Editing a nanobody against ADP-ribosylation/crystallin J1

The surface this nanobody covered on ADP-ribosylation/crystallin J1, from Bacteroidota, was a patch of loops and helices, rich in aromatic side chains with acidic ones among them. Every structure and binding outcome here was predicted computationally, and none was measured in an experiment.

Target sequence: MKTVQLYRPVGIREYELILESDSTCFPPRLSWQPIFYPVLNQPYAEQIACEWNTLDEFSGYCGIVTQFALSESHYNTYVVQEVGGSIHNELWVPAEELTLFNEHIVGKIEVVKVFLGEKFIMPDSELLTPTLLKFR

Starting nanobody: QVQLVESGGGLVQAGGSLRLSCAASGSLSSATLMGWYRQAPGKQRDFLAVINSVGVTLYADSVKGRFTISRDNAKNTAYLQMNSLKVEDTAVYYCAAPNRFMPSVVYWGQGTQVTVSS

The two are predicted to dock like this:
Amino acid sequence: MKTVQLYRPVGIREYELILESDSTCFPPRLSWQPIFYPVLNQPYAEQIACEWNTLDEFSGYCGIVTQFALSESHYNTYVVQEVGGSIHNELWVPAEELTLFNEHIVGKIEVVKVFLGEKFIMPDSELLTPTLLKFR
Amino acid sequence: QVQLVESGGGLVQAGGSLRLSCAASGSLSSATLMGWYRQAPGKQRDFLAVINSVGVTLYADSVKGRFTISRDNAKNTAYLQMNSLKVEDTAVYYCAAPNRFMPSVVYWGQGTQVTVSS
């Protein structure tokens, strides 16, 4: 099966839900967030994680760069949105399509990098702590 | 701090058109979308349309082809052009400015009533 590698920067709350899914699914969007934004380039995901998630209380002042594979057939149903420079490429997945999108993820959602913000406090969580310590 | 003020709501006959405006006071970052939502009495708030700072849009299926979102960055204003209005479009319409990267961050307007009569 042919796949496309994609990335998503997440905060602690979203990552915990990913882990609870055995790393197979991204969680539903908050009710006012109409779009799920996977990105095509790791440096773009790192930029978002480092510059935005580390300052966000809801993210736990922590940016976690995830990597996953999507079936090429499902990837081709989306138009790549170029939203800045050469690395700023993303998909716009409507929130109501996220359940179907998750069904086309191949394998596990993996962590490739973690950024800790100034206000970050290590959570008391057996689920989260191993990854946060490993990528520190 | 961002404040959003909607205008342009009112009473309109079925088949008619309205244009809503949403003026933002304060600076919007490039990470912030502008969008429109609506809530009919006794129902949940529904997404209608969003637009980013470079003009990329997304529409809910229920309004695709009838509603058009646009944005004037110089005026910090978003517009929703609503054509071919139906009685079921009757709702309070809300402007919102969700942040793409900080998912809990969203600014809401106070809402404007749109009533479509048969």

The binder's third variable loop, CDR3, reached from the target's Trp32 and Gln33 to its helical residues Ile48, Trp52 and Phe58. CDR2 covered target Pro34, Ile35, Trp92 and Pro94. Each design was made from, and compared with, the best one so far, called the parent.

The first design put leucine in place of Ser104 in CDR3, and the predicted outcome for binding was essentially no change. Serine lay against target Phe58, while leucine reached target Trp32 as well. The added hydrophobic contact brought no evident benefit, so serine stayed.

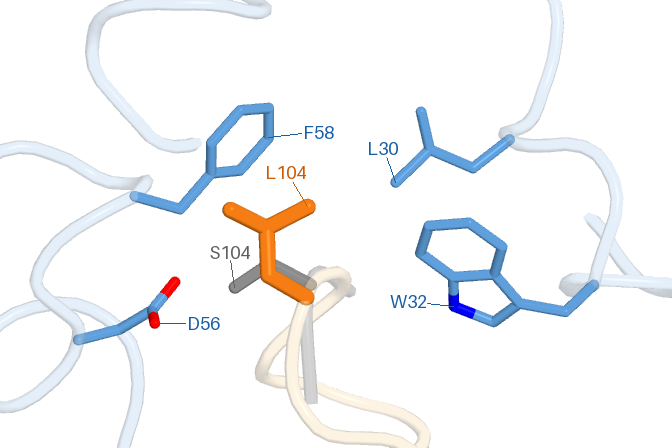
Leucine in place of Ser104 near target Trp32 and Phe58, with the old side chain gray, the new one orange and target residues blue. In every panel, a dashed line is a polar contact in that particular model; the discussion ignores those that don't recur across predictions.

Isoleucine in place of both Thr57 and Leu58 in CDR2 meant a loss in predicted binding. Position 57 gave up a glancing contact with target Trp92, position 58 still met target Ile35, Trp92 and Pro94, and binder Val50 gained target Ile35. These contacts did not explain the loss, and neither edit could be blamed alone. Both were dropped.

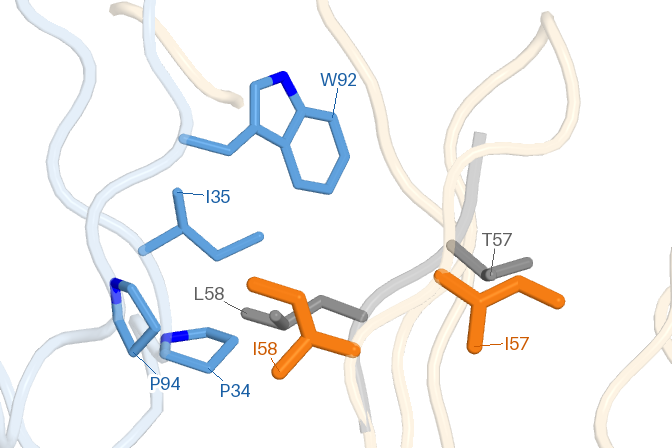
Isoleucine in place of Thr57 and Leu58, with target Pro34, Ile35, Trp92 and Pro94.

For isoleucine in place of Pro98 in CDR3, the computed change in binding was an increase. Proline had only grazed target Trp32 and Gln33; isoleucine also brushed target Pro34, and binder Pro103 settled against Gln33. Removing proline's backbone constraint may have let the loop sit better. This design became the parent.

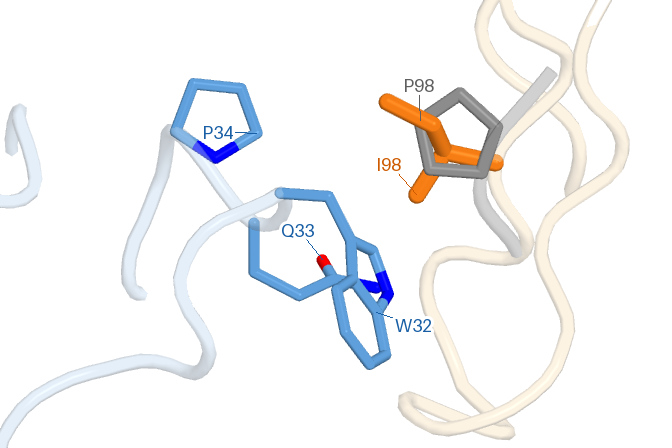
Isoleucine in place of Pro98, beside target Trp32, Gln33 and Pro34.

Serine in place of Thr57, together with arginine in place of Phe101 in CDR3, produced far weaker predicted binding. Threonine had skimmed target Trp92, and phenylalanine had rested on target Ile48 and Trp52. Afterwards the binder could not be placed reliably. A charge on that hydrophobic patch was a plausible cause, though the edits were not separated. Neither was kept.

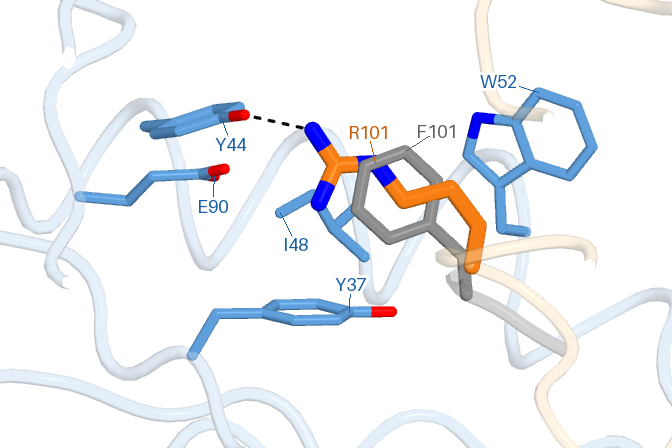
Arginine in place of Phe101, near target Ile48 and Trp52.

With alanine in place of Pro103 in CDR3, modelled binding weakened. Proline had made backbone hydrogen bonds to target Trp32 and Gln33 and pressed against Gln33 and Phe58. Alanine kept only the bond to Trp32, suggesting that the ring supplied both packing and a useful backbone shape. Proline stayed.

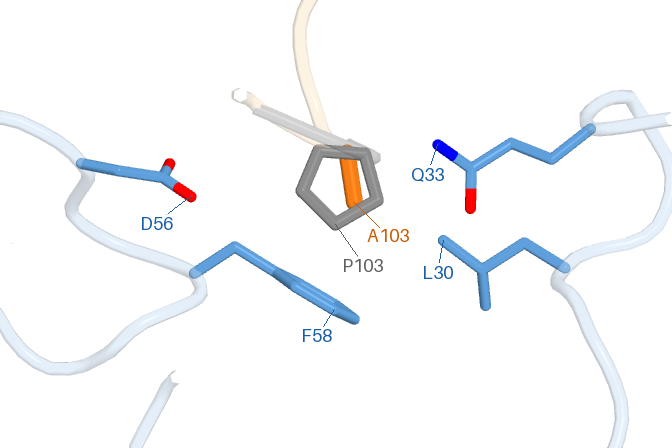
Alanine in place of Pro103, near target Gln33 and Phe58.

The next design put lysine in place of Arg100 in CDR3, and the predicted outcome was an improvement. Both residues lay against target Tyr37 and formed a salt bridge with target Glu90. Lysine's smaller charged tip may have fitted more easily, but the contacts showed no difference. The edit joined Ile98 in the parent.

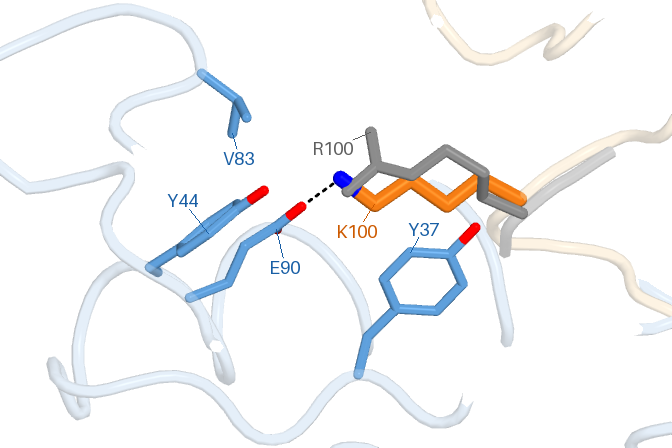
Lysine in place of Arg100, beside target Tyr37 and Glu90.

Valine in place of Phe101, with tyrosine in place of Ser104, meant a large loss in predicted binding. The old residues had covered target Ile48, Trp52 and Phe58, whereas the new pair gave no trustworthy arrangement of the complex. Valine may have been too small or tyrosine too bulky. The parent stood.

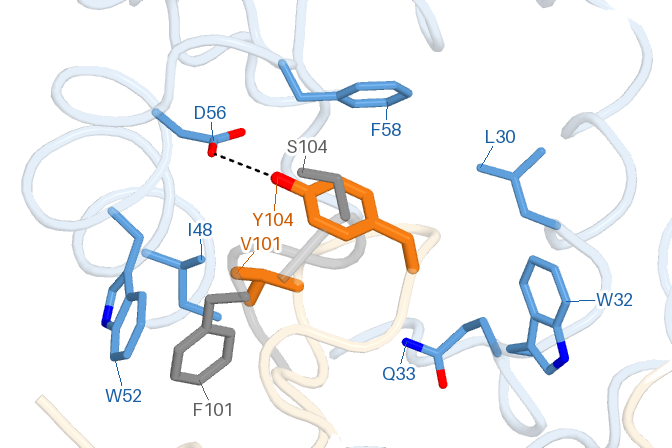
Valine in place of Phe101 and tyrosine in place of Ser104, with target Trp32, Ile48, Trp52 and Phe58.

For leucine in place of Met34 in CDR1 and glycine in place of Val56 in CDR2, computed binding increased. Binder position 34 had no lasting target contact before or after. Valine had leaned on target Trp92, which glycine scarcely reached, and binder Leu33 also lost contact with that ring. Meanwhile binder Ile98 closed onto target Pro34. The binder may have reseated itself, but neither edit could take sole credit. Both were carried forward.

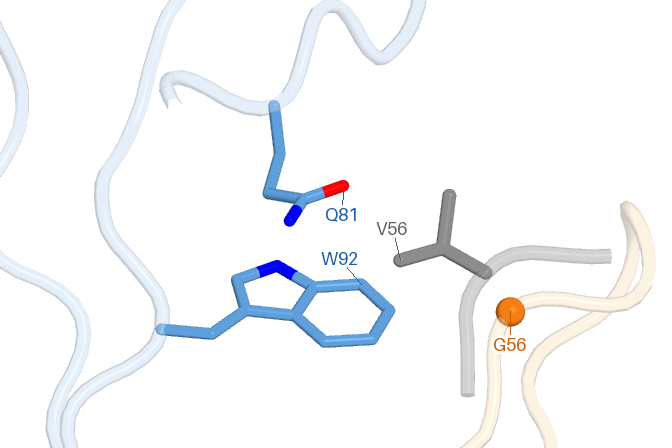
Glycine in place of Val56, near target Gln81 and Trp92.

Leucine in place of Ile98 produced weaker predicted binding. Isoleucine by now rested on target Trp32 and Pro34. Leucine kept only Pro34, and binder Asn99 lost its backbone hydrogen bond to target Gln33. Since these side chains are isomers, the position of the branch probably mattered. Isoleucine stayed.

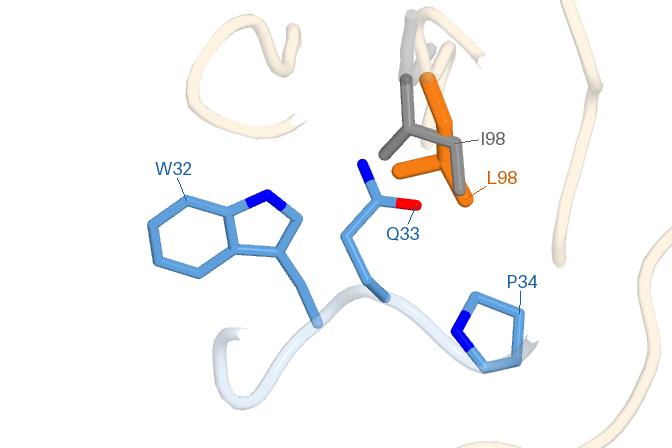
Leucine in place of Ile98, beside target Trp32, Gln33 and Pro34.

With histidine in place of Asn99 in CDR3, modelled binding weakened. Histidine traded the backbone hydrogen bond to target Gln33 for contact with target Trp52. Binder Phe101 gained target Tyr37 and a backbone bond to target Asn53. Binder Pro103 gained target Phe58 but lost its bonds to target Trp32 and Gln33, and binder Ile98 left target Pro34. The new contacts apparently could not replace the hold on that target loop, and the edit was dropped.

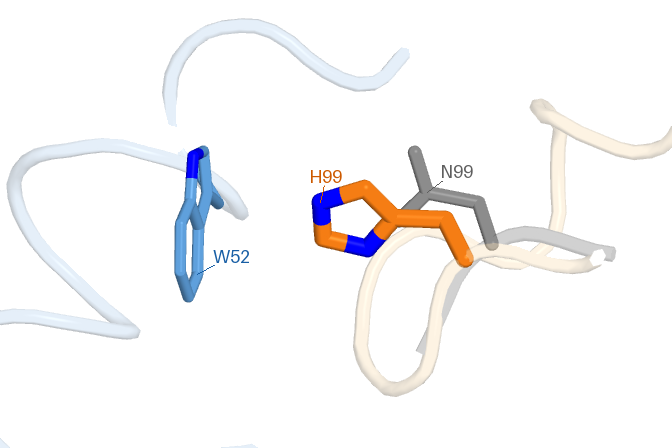
Histidine in place of Asn99, near target Trp52.

Another design put asparagine in place of Pro103 and lysine in place of Val106 in CDR3, and predicted binding declined steeply. Proline had bonded to target Trp32 and Gln33, and valine had lain against Trp32. No dependable complex emerged with the edits. A looser loop or a charge beside the tryptophan could each have contributed. Neither edit was kept.

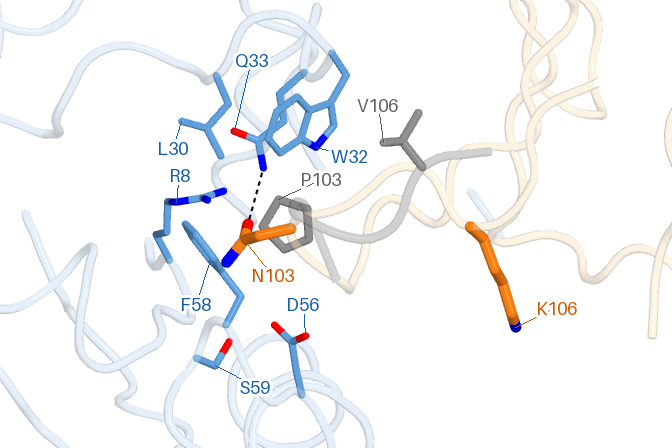
Asparagine in place of Pro103 and lysine in place of Val106, with target Trp32, Gln33 and Phe58.

Methionine in place of Leu58 made no real difference to predicted binding. Both touched target Ile35 and Pro94, while methionine exchanged target Pro34 for Trp92. This looked like an even trade of hydrophobic contacts, and leucine stayed.

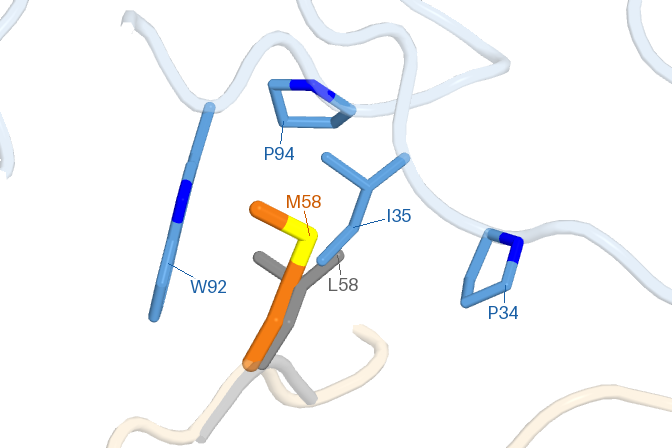
Methionine in place of Leu58, among target Pro34, Ile35, Trp92 and Pro94.

For alanine in place of Pro103, now on the parent carrying Leu34, Gly56 and Lys100, computed binding decreased greatly. Alanine kept the backbone bond to target Trp32 and touched target Phe58, but lost Gln33. Binder Asn99 also lost its bond to Gln33, and binder Ile98 left target Pro34. New contacts from binder Leu58 to target Trp92 and binder Ser104 to target Asp56 did not compensate. Proline seemed to organize its neighbors, and it was retained.

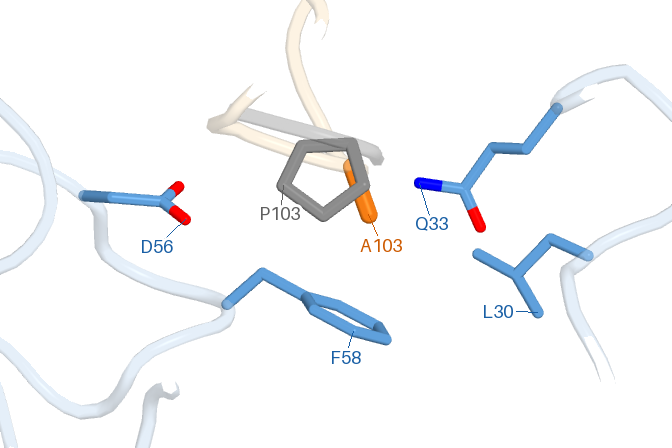
Alanine in place of Pro103, with target Gln33, Asp56 and Phe58.

Isoleucine in place of Phe101 produced much weaker predicted binding. It still met target Ile48 and Trp52, and binder Leu58 gained target Trp92, but binder Ile98 and Met102 lost target Pro34 and Leu55, respectively. Hydrophobicity alone seemed insufficient where a broad, flat ring had been. Phenylalanine stayed.

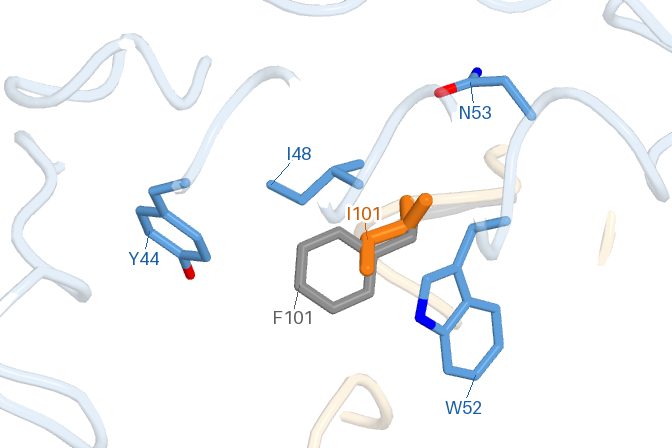
Isoleucine in place of Phe101, beside target Ile48 and Trp52.

With proline in place of Asn99, modelled binding weakened sharply. The new residue only grazed target Trp52, and binder positions 99 and 103 both lost their backbone bonds to target Gln33. Binder Ile98 and Met102 again lost target Pro34 and Leu55, although binder Pro103 gained target Phe58. Proline restricts the backbone and lacks an amide hydrogen, either of which may have disturbed the loop. The edit was dropped.

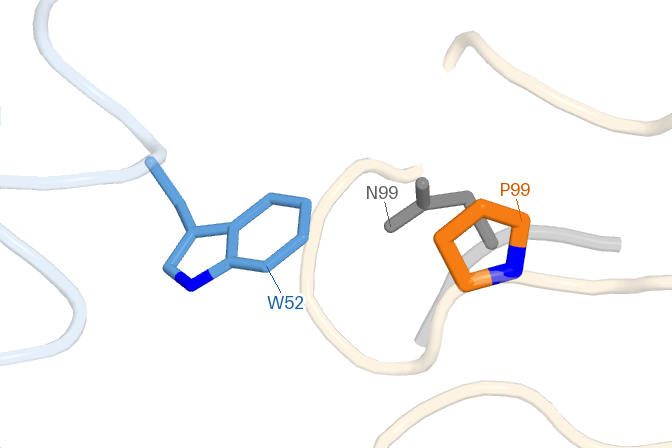
Proline in place of Asn99, near target Trp52.

The best design overall carried leucine in place of Met34, glycine in place of Val56, isoleucine in place of Pro98 and lysine in place of Arg100. It was predicted to bind far better than the starting nanobody, with a confidently modelled interface.

Final sequence: QVQLVESGGGLVQAGGSLRLSCAASGSLSSATLLGWYRQAPGKQRDFLAVINSVGGTLYADSVKGRFTISRDNAKNTAYLQMNSLKVEDTAVYYCAAINKFMPSVVYWGQGTQVTVSS

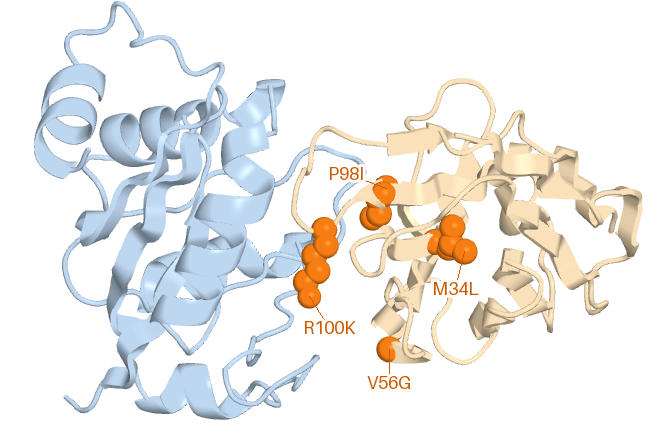
The whole final complex, with the target pale blue, the binder pale orange and the side chains that differ from the start as orange spheres.

The predictions favored a binder that held the target's loop from Trp32 to Pro34. On the binder, that meant isoleucine at 98, backbone hydrogen bonds from Asn99 and Pro103, and Tyr37, Val106 and Trp108 gathered around target Trp32. They also favored phenylalanine at 101 against target Ile48 and Trp52, and lysine over arginine at 100 beside target Glu90. Binder position 58 accepted leucine or methionine, position 104 accepted serine or leucine, and Leu34 and Gly56 helped as a pair. The edits to avoid were those that removed the binder's ring at 101 or 103, or gave up backbone bonds to target Gln33, even in exchange for new contacts elsewhere.